# Notebook: a nanobody against a DUF2262 domain-containing protein

The target was a DUF2262 domain-containing protein from unclassified Deinococcus; the sequence below may be one domain of it. The binder was a nanobody, a single antibody domain that contacts its target mainly through three loops, CDR1 to CDR3. Residues were numbered sequentially along each chain as shown.

Target sequence: MNEEVITHPVLGTLVKDGKFPWWVGQVYFGGAAVELLVKTQREMNQLALEKVASFIKGLPEKEIQYRCQVAYDIRVRDGDTVALKEIRDVDQYMERMALNFIGFNDDGSFQLGYDDGGLFAGHLMNGYFTASGELVESEIAG

Starting binder sequence, the first reference: QVQLVESGGGLVQPGRSLRLSCAASGYALRFLKRAWYRQAPGKQRELVASINPDGNTNYADSVKGRFTISRDNGKNTVYLQMNSLKPEDTAVYYCNVAYLSYWGQGTQVTVSS

In silico complex, binder last:
């Protein structure tokens, strides 16, 4: 098994093992571990690392509005399937959602994956964003 | 492309056990959350069990105490041990890499007299 390893002060340890064009690691958000996947078409270089690190450093200020976009979109589309009948407001969705996964692409677009806090019977909530932070698509995954 | 292959399904009588396996191509997948879902005819697919990279597990209420998810990172394989099977457990079982939506083709489990 040949694993490539990179370390970064902000991103920690990223590992790539073989065929797939992505690096996997872990960062922290609100004191909890979050899976990090970085997709690259070529070698991971310093410029690419700095883009990911900048995104991660900005996340504490920006994540709430990303979460709001995902919660709103899913509530509008799938709100009638919520498992917890009393949950109706976007703020209540946001309170239950826990960030567990970040996918970051070469073009700066990204995916945020949330534990659903029981809203949809343990399914996952994904949001896919442009590099500028606009939601392109959300889904209940699983 | 990631490929996941489920195996171990079959026809069994109520009260019996089965062990499902999900073999994955690639080594990086052992660092990602893995899950089993099931889908019975005419029903929505539901989460059965999940396992995080650190080994923490989660289970649907309907299977707690009867099913156990585990992994062997050396083989890049995830298992679902299903004990005390009931007719309600009849479904196609799928494994996936959570958040990334990579799915296998599924394995049929049928619990019937």
């Amino acid at each position: 098994m040949n694993e490539e390893v990179i370390t970064h002060p902000v991103l920690g340890t990223l590992v790539k093992d073989g065929k797939f064009p992505w690096w996997v690691g872990q960062v922290y958000f609100g004191g909890a571990a979050v899976e990090l996947l970085v997709k690259t078409q070529r070698e991971m270089n310093q410029l690419a690392l700095e883009k990911v690190a900048s995104f991660i450093k900005g996340l504490p200020e920006k994540e709430i509005q990303y979460r709001c976009q995902v919660a709103y979109d899913i509530r509008v589309r799938d709100g009638d399937t919520v498992a917890l009948k009393e949950i109706r407001d976007v703020d209540q969705y946001m309170e239950r959602m826990a960030l567990n996964f970040i996918g970051f692409n070469d073009d700066g677009s990204f995916q945020l994956g949330y534990d659903d806090g029981g809203l949809f019977a343990g399914h996952l909530m994904n949001g896919y964003f442009t590099a500028s932070g606009e939601l392109v698509e959300s889904e209940i995954a699983g | 492309q990631v490929q996941l292959v489920e195996s171990g399904g079959g026809l069994v009588q109520p009260g019996r056990s089965l062990r499902l396996s999900c073999a994955a191509s690639g080594y990086a997948l052992r660092f990602l959350k893995r899950a089993w879902y099931r889908q019975a005819p005419g029903k929505q697919r539901e989460l059965v069990a999940s396992i995080n990279p650190d080994g923490n597990t989660n289970y649907a209420d309907s299977v707690k105490g009867r099913f156990t998810i585990s992994r062997d990172n050396g083989k890049n394989t995830v298992y679902l041990q299903m004990n005390s099977l009931k007719p309600e457990d009849t479904a196609v079982y799928y494994c996936n890499v959570a958040y990334l939506s990579y799915w296998g083709q599924g394995t049929q489990v049928t619990v019937s007299s």

The site posed a mixed chemical problem. Its strands presented nonpolar and aromatic side chains, among them the target's Val15, Trp22, Val24, Leu37 and Phe101, which favor burial against other nonpolar groups. Acidic residues were scattered among and around them: the target's Glu3, Asp17, Glu35 and Asp115. A binder therefore had to cover greasy surface while giving each nearby carboxylate a hydrogen bond or a positive charge. Each variant below was compared with the reference, meaning the best design so far. Nobody measured binding here: both the structures and the effects described came out of a structure prediction model.

Variant 1. The change was p.Gly26Asp, at the start of the binder's CDR1. Gly26 had no side chain and made only marginal contact with the target's Phe20. The p.Gly26Asp variant's affinity for the target was predicted to be far lower than that of the reference, which stayed in place. The model gave no reliable placement for Asp26, so no new contacts could be read. Asp26 added bulk and a negative charge beside a loop that already lay against the target's acidic Asp17, and repulsion may have contributed.

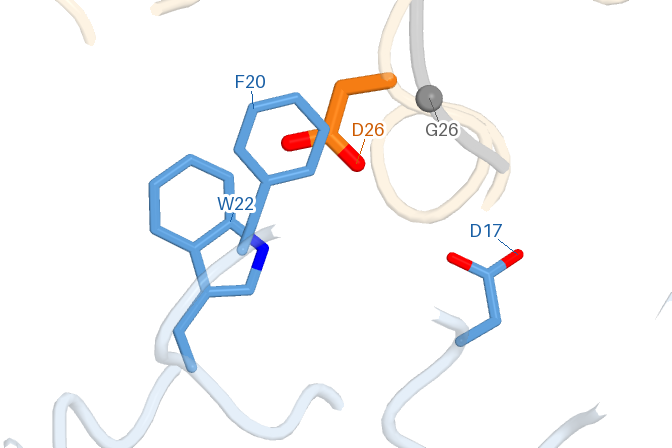
Binder p.Gly26Asp laid onto the earlier design's pose, near the target's Asp17, Phe20 and Trp22; old side chain gray, new one orange, target residues blue. Here and below, any dashes link polar atoms that lie close in one sampled model; the text follows the consensus of the predictions, so the two can differ.

Variant 2. The change was p.Tyr99Lys, in the binder's CDR3. Tyr99 was the most connected residue of the interface: it hydrogen-bonded to the target's Asn100, packed against the target's Asn100, Phe101, Gly113, Tyr114 and Leu124, and made backbone hydrogen bonds to the target's Gln111 and Asn126. Log: mut=p.Tyr99Lys vs ref=the reference -> predicted much worse. The reference was kept. Lys99 had no dependable position in the model. The likely reason is that a flexible, charged chain could not replace an aromatic ring in so enclosed a setting.

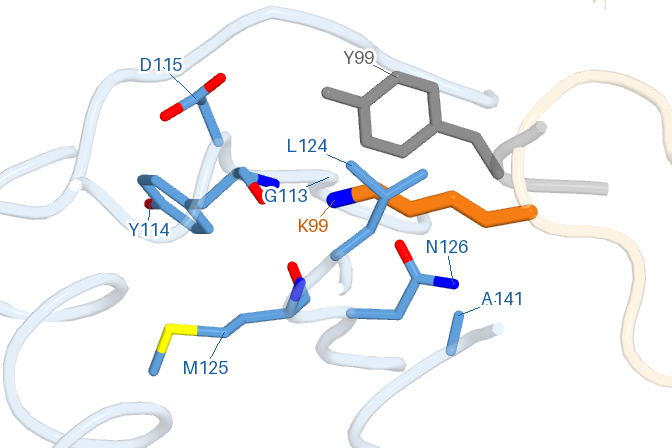
Binder p.Tyr99Lys laid onto the earlier design's pose, near the target's Gly113, Tyr114, Asp115, Leu124 and Asn126.

Variant 3. The change was p.Tyr102Arg, also in CDR3. Tyr102 had lain against the target's Trp22, one aromatic ring beside another. Were the binder to take on p.Tyr102Arg, the predicted result would be a large loss of binding, and the reference was unchanged. The interface around Arg102 was not resolved with any confidence. Losing the aromatic ring beside Trp22 is a plausible cause.

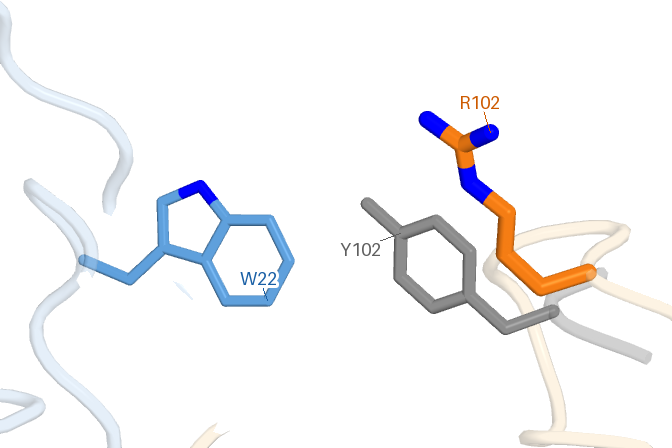
Binder p.Tyr102Arg beside the target's Trp22.

Variant 4. Three CDR1 changes came together: p.Tyr27Thr, p.Phe31Met and p.Leu32Ser. Tyr27 had packed on the target's Asp17 and hydrogen-bonded to it through its backbone; Phe31 had packed on the target's Val15 and Val24, and Leu32 on Val24. The binder carrying all three was predicted to fall far short of the reference in binding the target, so none was carried forward. No trustworthy contacts were modelled for the new residues. Together the changes removed much nonpolar bulk from the loop, which may explain the loss, but the share of each is unknown.

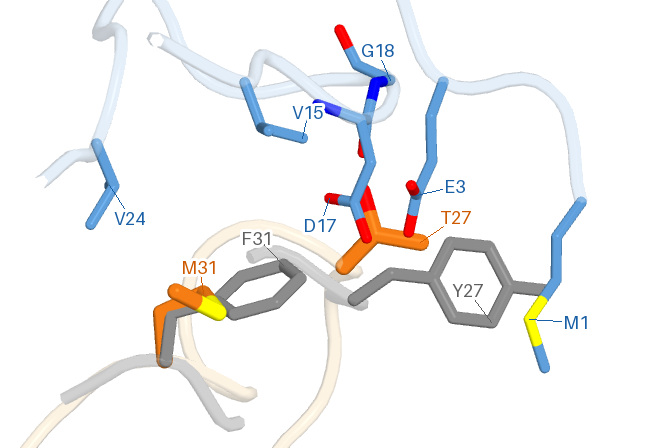
Binder p.Tyr27Thr and p.Phe31Met laid onto the earlier design's pose, near the target's Glu3, Val15, Asp17 and Val24.

Variant 5. The change was p.Asn56Ser, in CDR2. Asn56 had no lasting contact with the target. The p.Asn56Ser variant was predicted to be a much weaker binder than the reference, which stood. The model could not settle on how Ser56 would sit against the target. The contacts do not explain so large an effect from a residue that touched nothing.

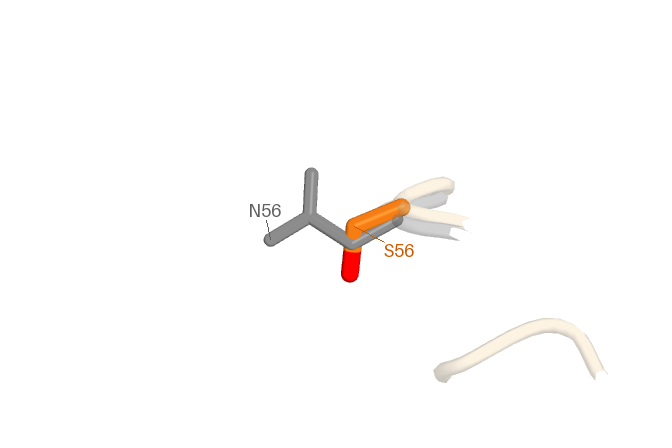
Binder p.Asn56Ser laid onto the earlier design's pose, with no target residue close enough to be drawn.

Variant 6. The change was p.Pro53Leu, in CDR2. Pro53 had packed against the target's Glu35. In the model's estimate, p.Pro53Leu rendered the binder less sticky toward the target, a plain loss rather than a large one, and the reference was retained. Leu53 received no well-supported position. A larger nonpolar side chain was probably a poor partner for the charged Glu35.

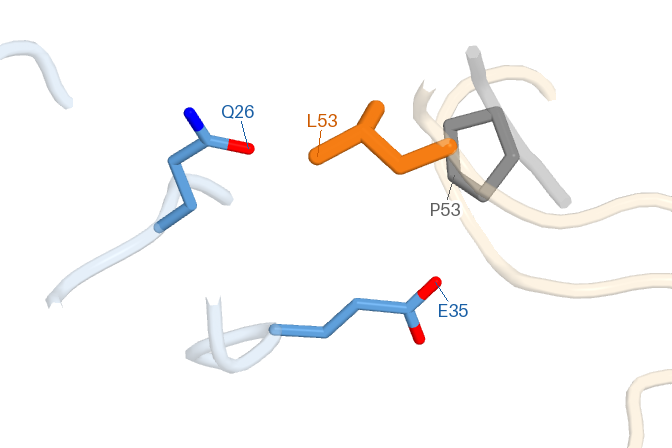
Binder p.Pro53Leu near the target's Gln26 and Glu35.

Variant 7. Three neighboring CDR1 changes came together: p.Ala28Ile, p.Leu29Thr and p.Arg30Tyr. Ala28 had packed on the target's Asp17 and made a backbone hydrogen bond to it, Leu29 had grazed the target's Trp22, and Arg30 had formed a salt bridge with the target's Glu3. The triple variant's affinity was predicted to be lower than that of the reference, which was kept. No firm contacts emerged for the three new residues. Tyr30 could not supply the positive charge that had paired with Glu3, a likely contributor, though the changes were not separated.

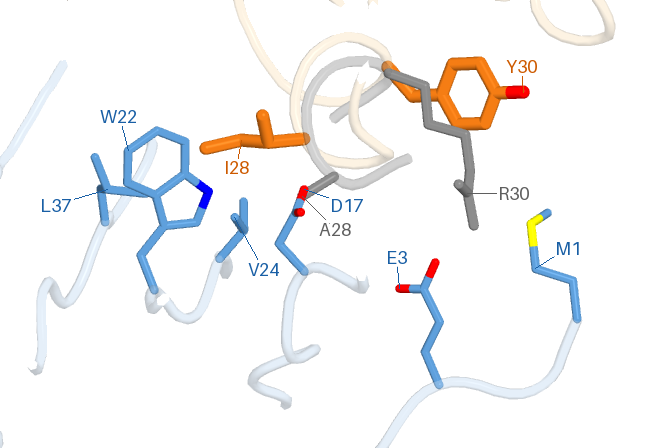
Binder p.Ala28Ile and p.Arg30Tyr near the target's Glu3, Asp17, Trp22 and Val24.

Variant 8. The change was p.Asn52Asp, in CDR2. Asn52 had no steady contact with the target. Log: mut=p.Asn52Asp vs ref=the reference -> predicted much worse. The reference remained. The modelled arrangement around Asp52 was too uncertain to interpret. The change introduced a negative charge, but with no target contact recorded at this position, the cause stays open.

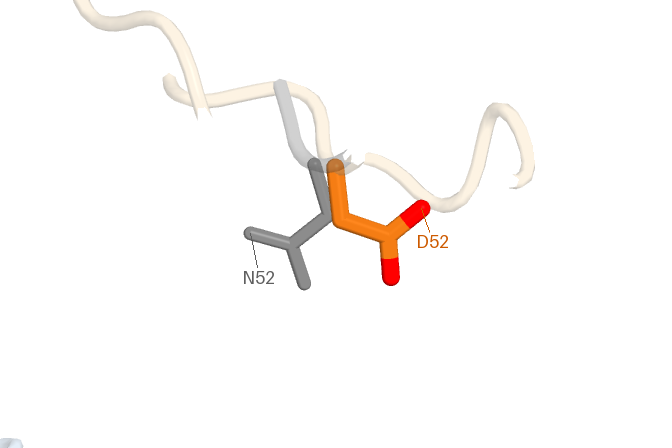
Binder p.Asn52Asp, with no target residue close enough to be drawn.

Variant 9. The changes were p.Tyr27Lys and p.Leu29Thr in CDR1 and p.Tyr102Phe in CDR3. Tyr27 had packed on the target's Asp17 and bonded to it through its backbone, Leu29 had only brushed the target's Trp22, and Tyr102 had packed on that same Trp22. Were the binder to take on all three, the predicted result would be a loss of binding, and the reference did not change. The model left the new side chains without a clear interface. Thr29 was smaller and more polar than Leu29 near an aromatic surface, which may have hurt, but the combination hides which change mattered.

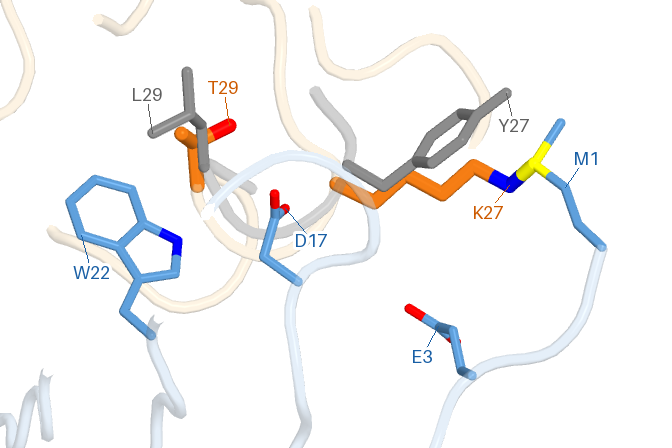
Binder p.Tyr27Lys and p.Leu29Thr near the target's Glu3, Asp17 and Trp22.

Variant 10. The change was p.Lys33Ala, in CDR1. Lys33 had made a hydrogen bond to the target's Glu35 through its backbone, with no side-chain contact recorded. The binder carrying p.Lys33Ala was predicted to fall far short of the reference, which was kept. The position of Ala33 could not be modelled reliably. Losing a positive charge in the neighborhood of Glu35 might matter, but the recorded contacts do not establish it.

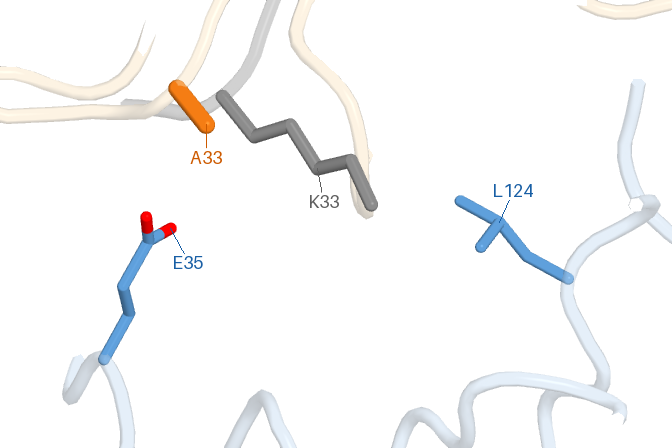
Binder p.Lys33Ala near the target's Glu35 and Leu124.

Variant 11. The change was p.Phe31Leu, in CDR1. Phe31 had packed on the target's Val15 and Val24. The p.Phe31Leu variant was predicted to be a stronger binder than the reference and became the new reference, so Leu31 was carried forward. Leu31 packed on the same two valines. A smaller, still nonpolar side chain may have fitted better against these branched residues, although the contact list itself did not change.

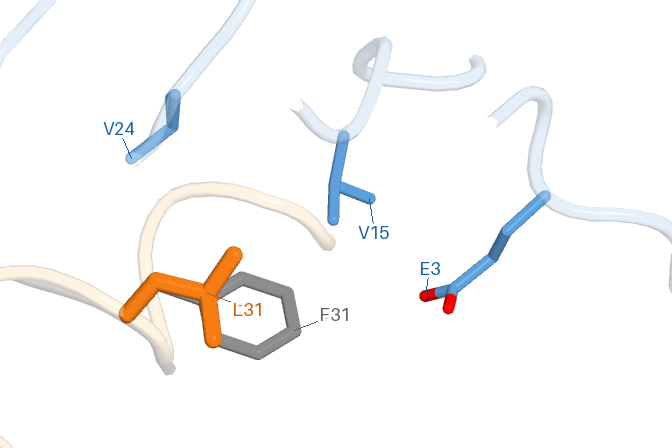
Binder p.Phe31Leu near the target's Glu3, Val15 and Val24.

Variant 12. The change p.Lys33Ala was made again, now beside Leu31. Lys33 still made its backbone hydrogen bond to the target's Glu35. In the model's estimate, p.Lys33Ala rendered the binder less sticky toward the target, and the reference with Leu31 and Lys33 stayed. This time Ala33 was placed, and its backbone kept the bond to Glu35. The framework residue Trp103, however, no longer packed on the target's Gly142. That lost contact agrees with the weaker prediction, though how a change at 33 would cause it is unclear.

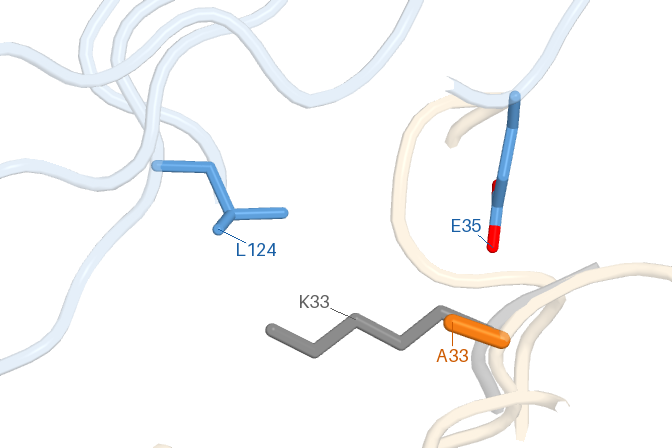
Binder p.Lys33Ala, in the design carrying Leu31, near the target's Glu35 and Leu124.

Variant 13. The change was p.Ala28Leu, in CDR1. Ala28 made a backbone hydrogen bond to the target's Asp17 and packed on Asp17 and Val24. The p.Ala28Leu variant's affinity was predicted to be far lower than that of the reference, which stayed in place. No credible placement was obtained for Leu28. It was larger than Ala28 and could offer Asp17 no side-chain hydrogen bond, so added bulk without polar compensation is a reasonable suspicion.

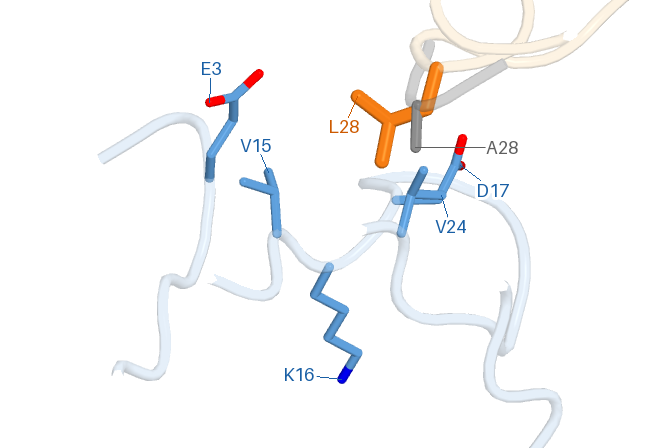
Binder p.Ala28Leu near the target's Val15, Lys16, Asp17 and Val24.

Variant 14. The changes were p.Leu29Met in CDR1 and p.Ser101Val and p.Tyr102Phe in CDR3. Leu29 and Tyr102 both packed on the target's Trp22, and Ser101 hydrogen-bonded to the target's Glu139. Log: mut=p.Leu29Met, p.Ser101Val, p.Tyr102Phe vs ref=the reference -> predicted much worse. Nothing was carried forward. The model offered no secure contacts for the replacements. Val101 could not maintain a side-chain hydrogen bond to Glu139, one probable factor among three untested separately.

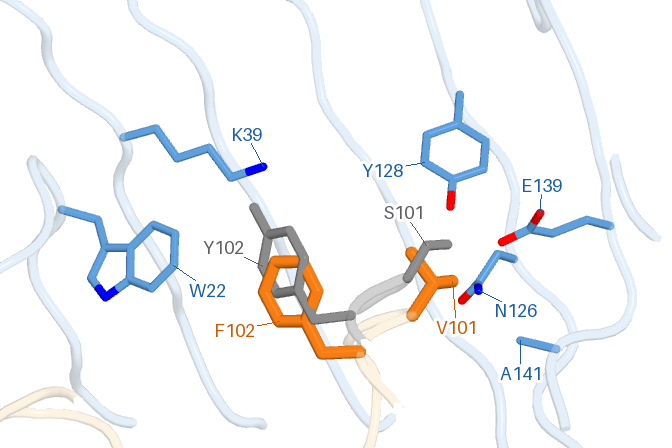
Binder p.Ser101Val and p.Tyr102Phe near the target's Trp22, Asn126, Glu139 and Ala141.

Variant 15. The change was p.Ala28Thr, in CDR1. Ala28 had its backbone hydrogen bond to the target's Asp17 and packed on Asp17 and Val24. Were the binder to take on p.Ala28Thr, the predicted result would be an improvement in binding; it became the new reference, with Thr28 joining Leu31. Thr28 kept the backbone bond, added side-chain hydrogen bonds to the target's Asp17 and Trp22, and packed on the target's Val15, Lys16, Asp17 and Val24. Leu29 of the binder also gained packing on the target's Phe20. A small side chain with both a hydroxyl and a methyl group probably suited this mix of polar and nonpolar neighbors.

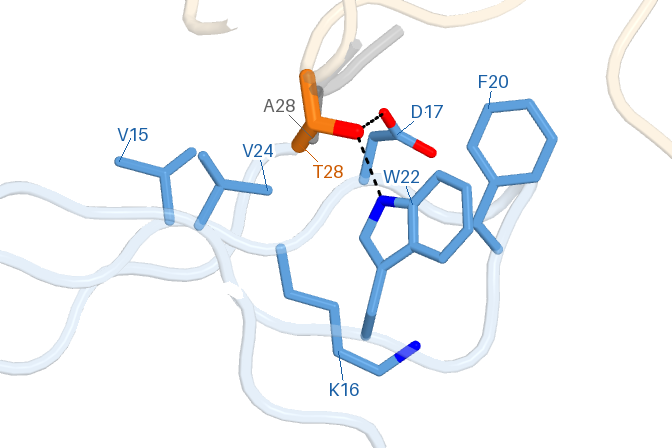
Binder p.Ala28Thr near the target's Val15, Asp17, Phe20, Trp22 and Val24.

Variant 16. The changes were p.Lys33Ala in CDR1 and p.Pro53Ser and p.Asn58Lys in CDR2. Lys33 made a backbone hydrogen bond to the target's Glu35, Pro53 packed on Glu35, and Asn58 had no steady contact. The binder carrying all three was predicted to outperform the reference in binding the target, and all three were carried forward. Ala33 kept the backbone bond, Ser53 made only slight contact with Glu35, and Lys58 formed a salt bridge with the target's Asp115. That new charge pair is the most visible candidate for the gain, but no variant isolated it.

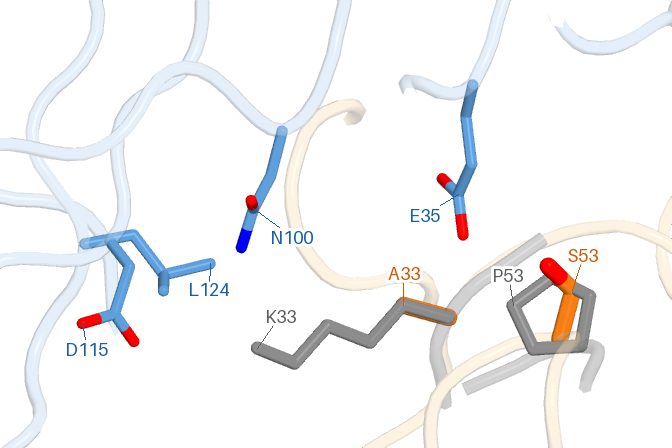
Binder p.Lys33Ala and p.Pro53Ser near the target's Glu35, Asn100, Asp115 and Leu124.

This last variant was the overall best, predicted to bind far better than the starting design. It carried Thr28, Leu31, Ala33, Ser53 and Lys58.

Final binder sequence: QVQLVESGGGLVQPGRSLRLSCAASGYTLRLLARAWYRQAPGKQRELVASINSDGNTKYADSVKGRFTISRDNGKNTVYLQMNSLKPEDTAVYYCNVAYLSYWGQGTQVTVSS

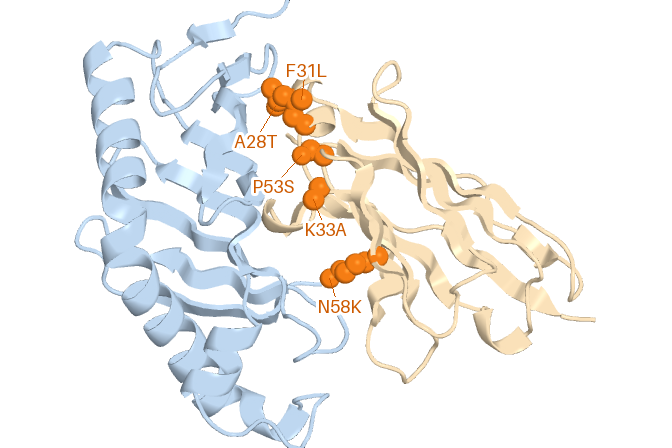
The whole final complex, target pale blue and binder pale orange, with the side chains that differ from the start as orange spheres.

What this target wants, as far as the predictions go, is a nonpolar core with polar partners matched to its acids. In CDR3, they favor keeping Tyr99, which fills a pocket lined by the target's Asn100, Phe101, Tyr114 and Leu124, and keeping an aromatic residue at 102 against the target's Trp22. Arginine at 102 was predicted to be costly; phenylalanine appeared only in losing combinations, so its own effect is unknown. Leu100, never varied, packed on the target's Leu37 and Phe101.

In CDR1, position 28 favored a small side chain able to hydrogen-bond near the target's Asp17: threonine was predicted to help and leucine to hurt, while isoleucine was seen only in a losing group. Position 31 favored leucine over phenylalanine against the target's Val15 and Val24. Arg30 paired with the target's Glu3 in the final model, and its charge seems worth keeping, though its replacement was tested only alongside other changes. An acid at position 26 is best avoided.

In CDR2, a lysine at 58 facing the target's Asp115 looks promising, with its separate contribution unproven. Leucine at 53 was disfavored, whereas serine was tolerated within the winning combination. Alanine at 33 was predicted to hurt alone, twice, yet belonged to the best design, so its value appears to depend on its surroundings. Changes at 52 and 56 were predicted to be costly without any contact to explain it, a reason for caution even where a binder residue seems not to touch the target.